Designing a minibinder for acyl carrier protein

The target is an acyl carrier protein from Bacillaceae, one of a family of small proteins that shuttle acyl chains between enzymes. Its binding site is mostly helical, with a short stretch of loop, and mixes hydrophobic side chains with charged ones.

Target sequence: MKEGLMQKIANYLEDWCGDSAERIMTEVNAFGDTEVDSIFFLEIIGPLEDELGVTVKVKDIHSNVKSSFKEFCELMDKLLKEKGDDLN

Starting binder, 93 residues: SRKMLEETIWDLGGALIVALEKQGYSEEAIDRILRNYFATVADYRPELEQVPDGEFEKAIVEALKRGAAKETDPVRKADLELAIKILEPYIAQ

Structure prediction before any mutation:
Amino acid sequence: MKEGLMQKIANYLEDWCGDSAERIMTEVNAFGDTEVDSIFFLEIIGPLEDELGVTVKVKDIHSNVKSSFKEFCELMDKLLKEKGDDLN
Amino acid sequence: SRKMLEETIWDLGGALIVALEKQGYSEEAIDRILRNYFATVADYRPELEQVPDGEFEKAIVEALKRGAAKETDPVRKADLELAIKILEPYIAQ
């Protein structure tokens, strides 16, 4: 996973949805994941797509993520690798 | 409960995906329709959280109807109307 991606996404959830980035990162660091209101992921994909230059499909969130912050971050990391990481 | 509402929102989202795929909509159209569905539900989220368990499906469809009625963008309005058309029979059992 690209360094700082989890923190960036947590900051988006705080800025756009009012979830606490500190809580998210604390729980991720302590337990490896945290639950986020899955509707919040849908609220931040527009701004994230604009910043990161990726396209996120809502269907992929439905199928692979649900309320898992870690799974959402892994989806975003995969999309970044597919878009801009063609070194191999 | 809030968790039950969340599950219902995604269950209806899944019903939309299946129905739209069966009707032959492109992946891009399905994604746009789903984004408009979820955005509208999010607008009504505080009201929906007050709905009793077991009534979420009907309340969500009613929220979509209210969102579509006030929607000024014709593409977003048509997306919501299609979602209502798909979901209304699904919940009318």
């Amino acid at each position: 996973m690209k360094e700082g991606l989890m923190q960036k996404i947590a900051n988006y959830l705080e800025d756009w949805c009012g979830d606490s980035a500190e809580r998210i990162m604390t729980e991720v660091n302590a337990f490896g994941d945290t639950e986020v209101d899955s509707i919040f992921f849908l609220e931040i994909i527009g701004p994230l797509e604009d910043e990161l230059g990726v396209t996120v499909k809502v269907k992929d969130i439905h199928s692979n993520v649900k309320s898992s912050f870690k799974e959402f971050c892994e989806l975003m990391d995969k999309l970044l690798k597919e878009k801009g990481d063609d070194l191999n | 409960s809030r968790k039950m509402l969340e599950e219902t929102i995604w269950d209806l989202g899944g019903a939309l995906i299946v129905a739209l795929e069966k009707q032959g909509y492109s992946e891009e159209a399905i994604d746009r329709i789903l984004r408009n569905y979820f955005a509208t539900v999010a607008d009504y989220r505080p009201e929906l959280e007050q709905v009793p368990d077991g009534e979420f499906e009907k309340a969500i469809v009613e929220a979509l109807k209210r969102g579509a009625a006030k929607e000024t963008d014709p593409v977003r309005k048509a997306d919501l109307e299609l979602a209502i058309k798909i979901l209304e029979p699904y919940i009318a059992q």

The binder's first helix runs past target Ser38, His62 and Lys59, while its second meets target Ile39, Leu42, Glu49 and Val58. All structures and outcomes here come from prediction, with no experiment behind them. Each variant is made from, and compared with, the best design so far, called the baseline.

With leucine in place of binder Arg2, predicted affinity stays about the same. This first-helix arginine forms a salt bridge with target Asp37, whereas leucine finds no lasting partner. The bridge seems dispensable, though new contacts with target Lys57 and Glu43 may offset its loss. The baseline is unchanged.

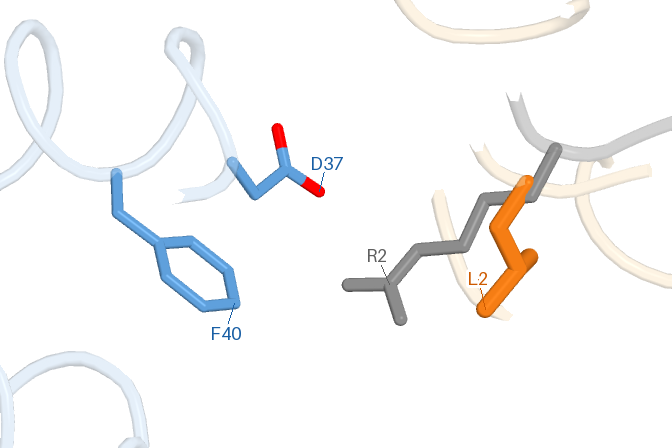
Leucine in place of binder Arg2 near target Asp37 and Phe40, with the old side chain gray, the new one orange and target residues blue. Dashes in these pictures mark polar contacts in a single prediction; the text follows the consensus of the predictions, so the two can differ.

With serine in place of binder Gly14 and tyrosine in place of Arg35, the design is expected to be an inferior binder. In the baseline, Gly14 on the first helix grazes target His62. Arg35, on the second, pairs with target Glu49, hydrogen bonds to the Val56 backbone and rests against Val58. The variant cannot be placed reliably on the target, and neither mutation can be blamed alone.

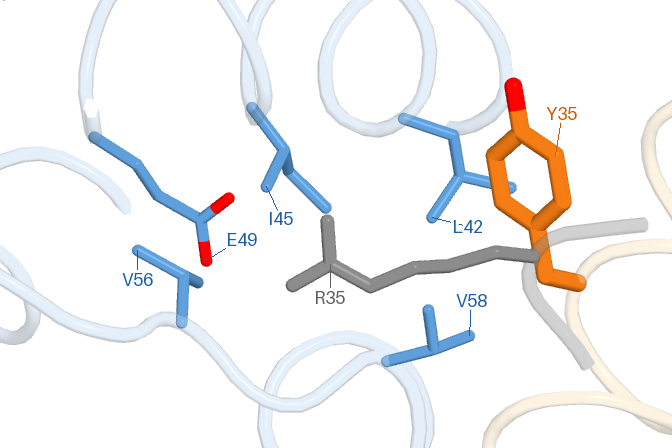
Tyrosine in place of binder Arg35, with target Glu49, Val56 and Val58.

I'd call threonine in place of binder Ile9 neutral for predicted binding. Either side chain only brushes target Ile39 from the first helix, so a smaller, more polar residue probably has little to lose. Ile9 stays.

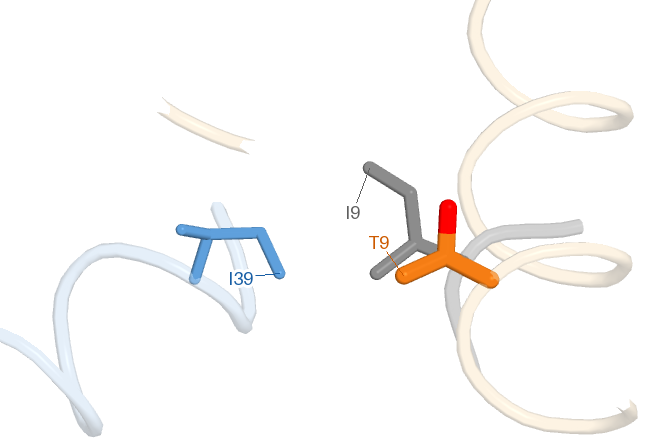
Threonine in place of binder Ile9, beside target Ile39.

For leucine in place of binder Ile17 and methionine in place of Arg35, predicted affinity goes down. Ile17, on the first helix, lies against target Lys59 and His62, but the variant's contacts are too uncertain to describe. Uncharged methionine cannot reproduce the salt bridge to target Glu49, a plausible cost, although the leucine may also contribute.

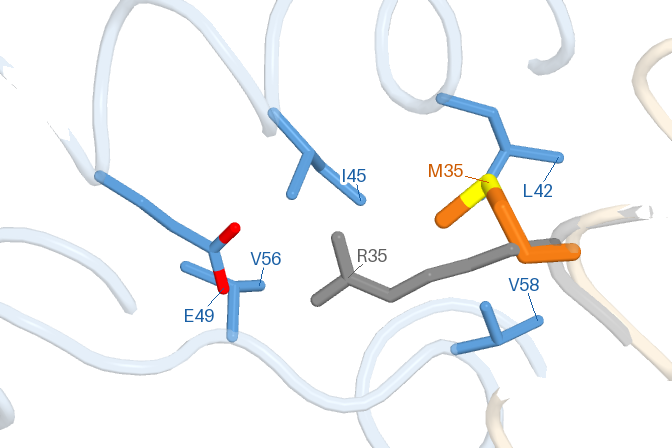
Methionine in place of binder Arg35, with target Glu49, Val56 and Val58.

Aspartate in place of binder Leu34 makes a far inferior binder in the prediction. The second-helix leucine sits against target Val58, and with aspartate no dependable bound arrangement emerges. Burying a carboxylate beside valine would strip away its water without supplying a polar partner, which likely explains the loss.

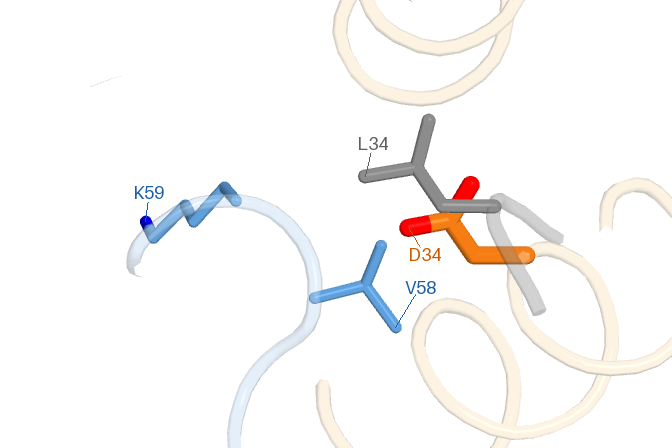
Aspartate in place of binder Leu34, near target Val58 and Lys59.

I'd call methionine in place of binder Trp10 a winner for predicted binding. From the first helix, tryptophan touches target Ser38, Leu42, Ile61 and His62 and hydrogen bonds to Ser38. Methionine gives up that bond and the Ile61 contact, adds Ile39, and keeps a backbone hydrogen bond to His62. Binder Ala42 also reaches target Glu43. A flexible chain may fit this surface better than a rigid ring, and Met10 enters the baseline.

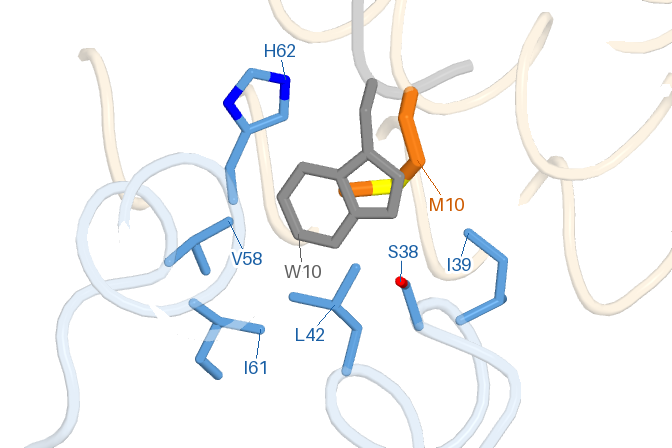
Methionine in place of binder Trp10, among target Ser38, Ile39, Leu42, Ile61 and His62.

With tyrosine in place of binder Gly14, predicted affinity falls sharply. The backbone hydrogen bond to target His62 survives, and the ring adds contact with that histidine. Elsewhere, binder Glu6 reaches target Ile39, while binder Arg45 loses its salt bridge to target Asp37. The bulky ring may shift the helices, but the contacts do not clearly explain so large a drop.

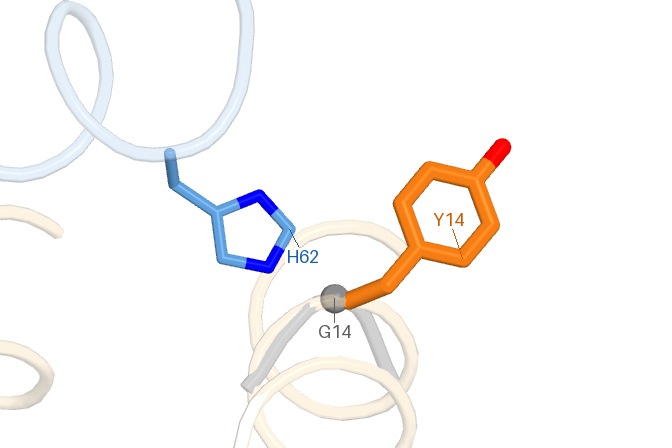
Tyrosine in place of binder Gly14, beside target His62.

Lysine in place of binder Glu27 is expected to give a much poorer binder. In the current baseline, this second-helix glutamate forms a salt bridge with target Lys59. The variant has no trustworthy placement, but reversing the charge presumably turns attraction into repulsion.

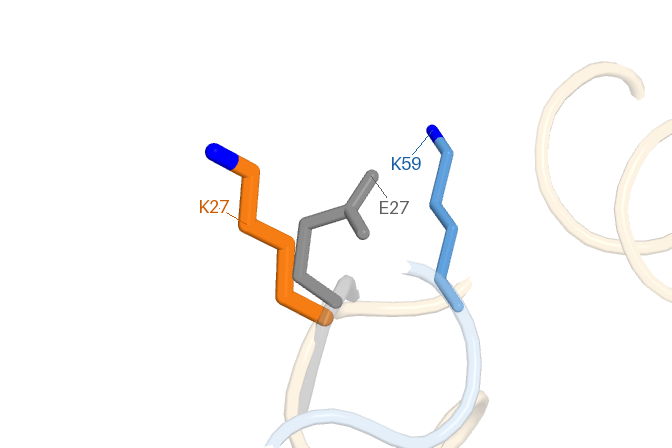
Lysine in place of binder Glu27, near target Lys59.

I'd count proline in place of binder Glu27, together with glutamate in place of Asp31, a loser for predicted binding. Proline forfeits the bridge to target Lys59. One helical turn along, Glu31 keeps aspartate's contact with target Val58 and the bond to its backbone, adding contact with Lys57 and a bond to the Lys59 backbone. The lost charge or proline's rigidity may outweigh these additions, but the mutations are not tested separately.

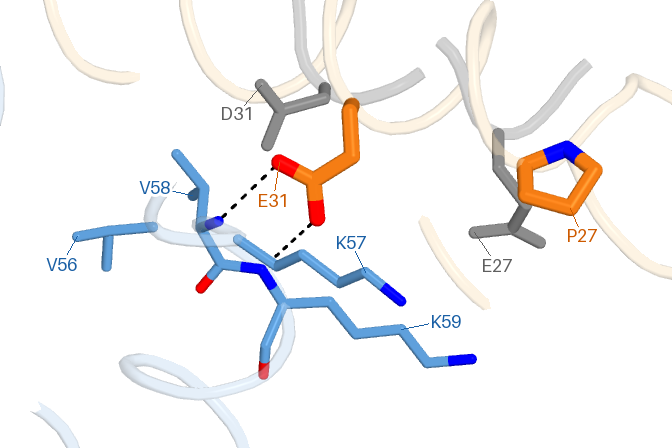
Proline in place of binder Glu27 and glutamate in place of Asp31, along target Val56 to Lys59.

For aspartate in place of binder Glu6 and glutamate in place of Arg66, predicted affinity goes up. Glu6, on the first helix, hydrogen bonds to target Ser38 but brings its charge close to target Asp37. The shorter aspartate keeps the Ser38 bonds, adds one to the target's Ile39 backbone and avoids that close approach. Binder Arg2 takes over from Arg45 in pairing with target Asp37. Position 66, on the third helix, makes no persistent target contact either way, so Asp6 is the likelier cause. Both mutations join the baseline.

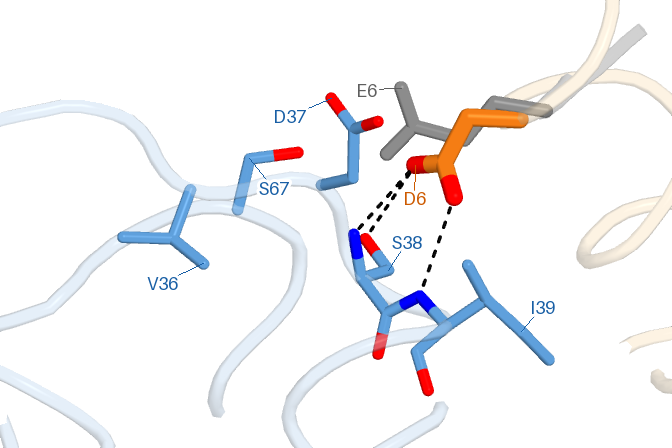
Aspartate in place of binder Glu6, with target Asp37, Ser38 and Ile39.

With lysine in place of binder Arg35, the binder is modelled as inferior. Lysine retains the links to target Glu49, Val56 and Val58 and even reaches Ile45, so no missing contact explains the result. Arginine's broad, flat charged group may simply span the acid and the backbone with better geometry.

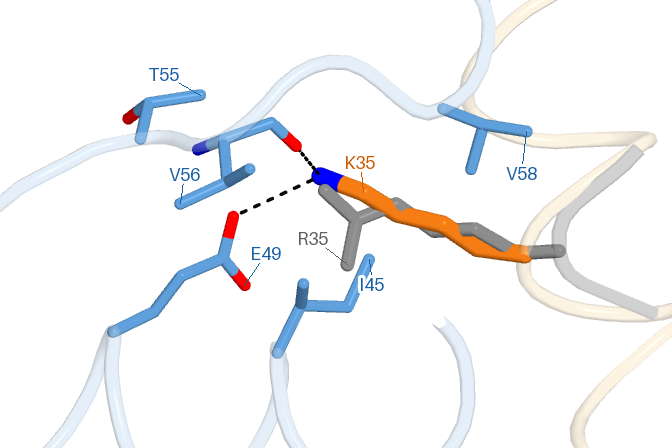
Lysine in place of binder Arg35, with target Ile45, Glu49, Val56 and Val58.

I'd call glutamate in place of binder Asp6, with glutamine in place of Phe38, a heavy loser for predicted binding. Glu6 sits near the like charge of target Asp37 without aspartate's hydrogen bonds. On the second helix, Phe38 covers target Ile39, Leu42 and Val58; glutamine keeps only Leu42 of these and bonds to target His62. Binder Met10 and Gly14 lose their backbone bonds to that histidine, suggesting that the pair of mutations shifts the interface.

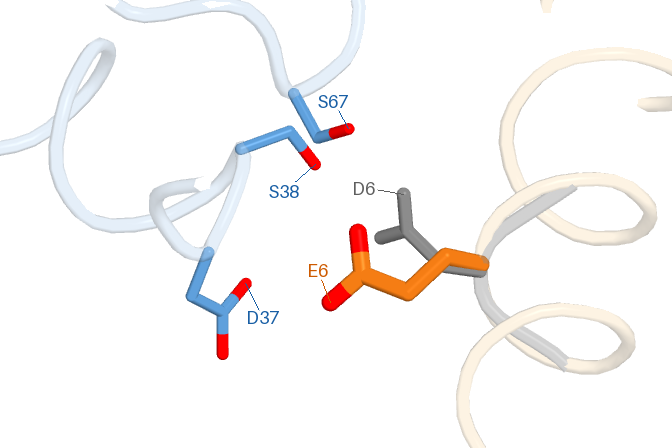
Glutamate in place of binder Asp6 near target Asp37, Ser38 and Ser67, with the old binder laid onto the new pose.

With valine in place of binder Leu34, predicted affinity drops. Both touch target Val58, and binder Arg35 gains contact with target Ile45, so the contacts offer no clear cause. Valine is shorter and branches next to the backbone, which may suit both the fit and the helix less well.

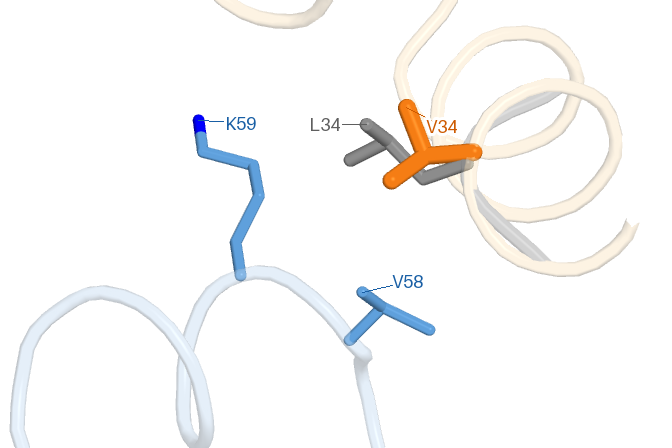
Valine in place of binder Leu34, near target Val58 and Lys59.

Glutamate in place of binder Asp6 and alanine in place of Leu34 are expected to yield a far inferior binder. Glu6 again approaches the charge of target Asp37 and loses the bond to the Ile39 backbone. Alanine still meets target Val58, though with less surface to offer, and binder Glu27 loses its bridge to target Lys59. Either mutation could contribute.

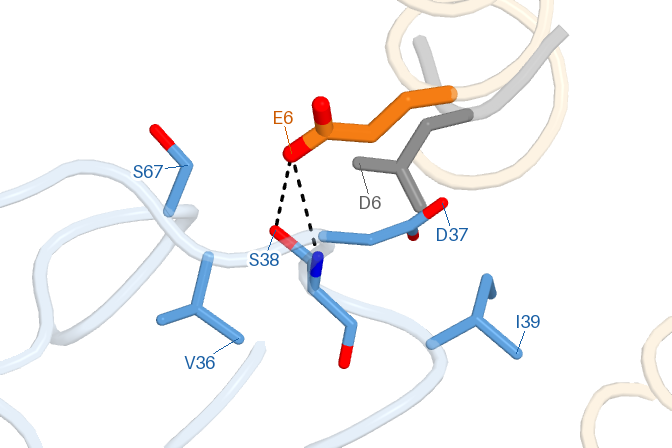
Glutamate in place of binder Asp6, with target Asp37, Ser38 and Ile39.

I'd call glutamate in place of binder Asp6, on its own, a major loser for predicted binding. The bonds to target Ser38 remain, but the bond to the Ile39 backbone disappears, the carboxylate nears target Asp37, and binder Arg2 loses its bridge to that acid. This variant isolates position 6: one extra methylene apparently puts the same charge in a much less favorable spot.

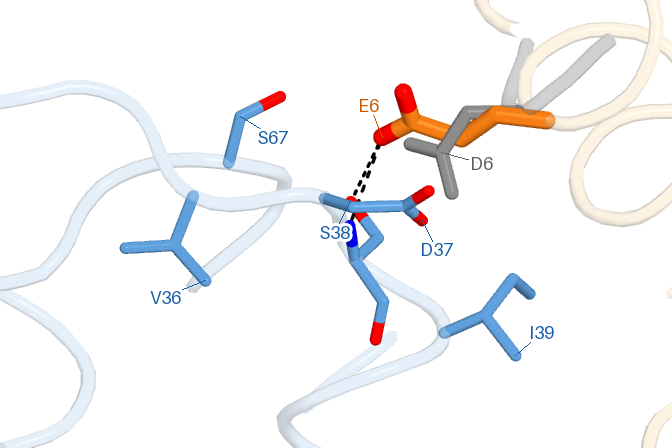
Glutamate in place of binder Asp6, alongside target Val36 to Ile39 and Ser67.

With serine in place of binder Asp31 and arginine in place of Ala42, the binder is predicted to be much weaker. Both positions lie on the second helix, where Asp31 bonds to the backbone of target Val58 and Ala42 nestles against target Ile39 and Glu43. How the variant would sit is uncertain. Serine may fall short, arginine may crowd the surface, or both.

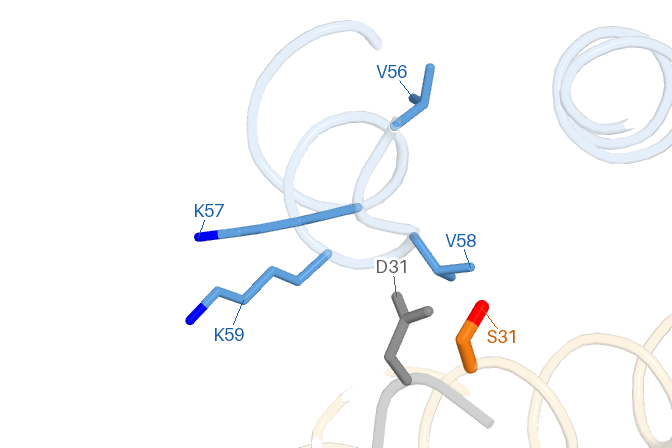
Serine in place of binder Asp31, along target Val56 to Lys59.

For isoleucine in place of binder Met10, predicted affinity goes down steeply. Isoleucine keeps target Ser38 and His62 but misses Ile39 and Leu42, and binder Asp6 loses its hold on target Ser38. Hydrophobicity alone seems insufficient here, since the shorter, branched chain lacks methionine's reach.

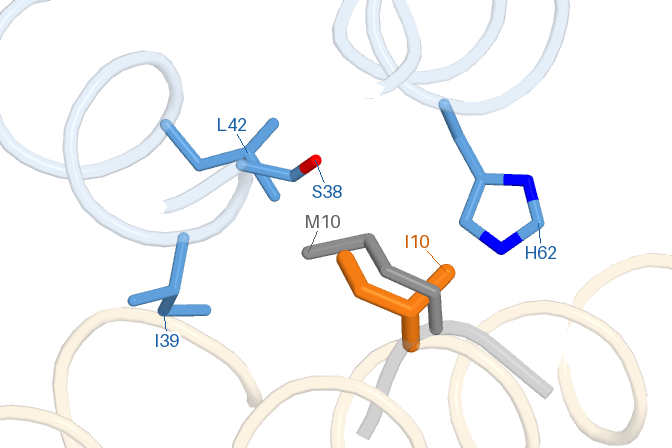
Isoleucine in place of binder Met10, among target Ser38, Ile39, Leu42 and His62.

Isoleucine in place of binder Leu34 gives a far poorer binder in the prediction. Both contact target Val58 and no other contacts change, leaving the size of the loss unexplained. Since the two residues are isomers, shape is the likely issue: like valine, isoleucine branches next to the backbone.

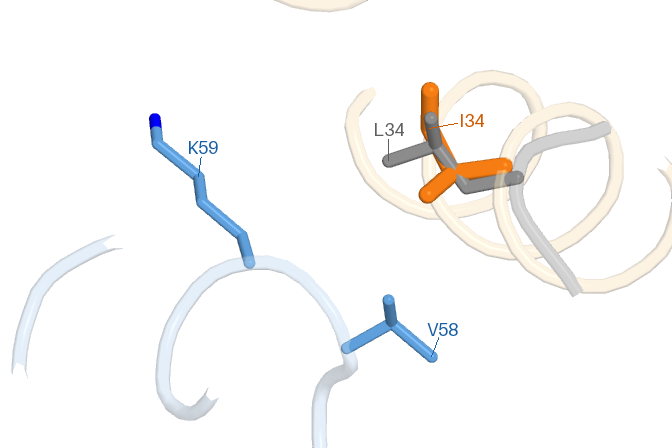
Isoleucine in place of binder Leu34, near target Val58 and Lys59.

I'd call isoleucine in place of binder Gly13 a winner for predicted binding. This first-helix glycine hardly reaches target His62, whereas isoleucine lies against both His62 and Val58, probably filling an empty space with hydrophobic surface. Binder Asp6 and Ile9 also gain contact with target Ile39, although binder Arg2 and Asp6 let go of target Asp37, and Asp6 loses its bond to the target's Ser38 backbone. Ile13 is carried forward.

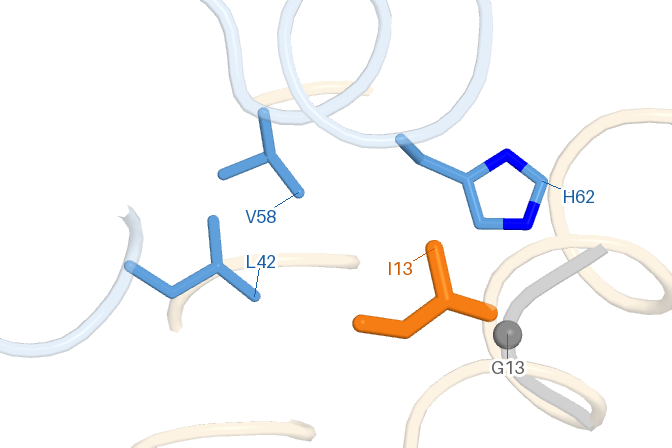
Isoleucine in place of binder Gly13, with target Leu42, Val58 and His62.

The best design overall carries Asp6, Met10, Ile13 and Glu66, and is predicted to bind far better than the starting design, with a confidently modelled interface.

Final sequence: SRKMLDETIMDLIGALIVALEKQGYSEEAIDRILRNYFATVADYRPELEQVPDGEFEKAIVEALKEGAAKETDPVRKADLELAIKILEPYIAQ

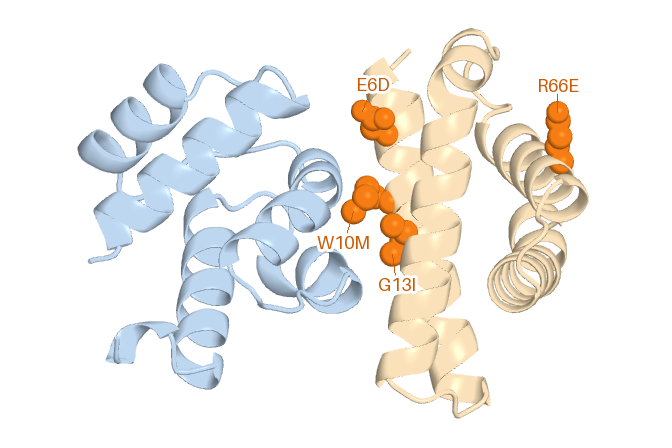
The final complex, with the target pale blue, the binder pale orange and side chains that differ from the start as orange spheres.

For this target, the predictions favor a closely fitted hydrophobic center over its Ile39, Leu42, Val58 and His62. On the binder, that means long, flexible methionine at position 10, isoleucine at 13 and leucine at 34, where charged, smaller and differently branched replacements all fare worse. Binder Ile17 and Phe38 extend this surface, though neither is tested alone. Added bulk depends on location, since it helps at position 13 while glycine is much preferred to tyrosine at 14.

Around that center, the predictions favor polar side chains of particular length and charge. Binder position 6 prefers short aspartate, although its hydrogen bonds are not evident in the final model. Arginine at 35 links target Glu49 with the Val56 backbone, and aspartate at 31, never changed alone, holds the backbone of target Val58. The choices to avoid are glutamate at 6 beside target Asp37, lysine at 27 near target Lys59, and side chains that branch next to the backbone at 10 or 34.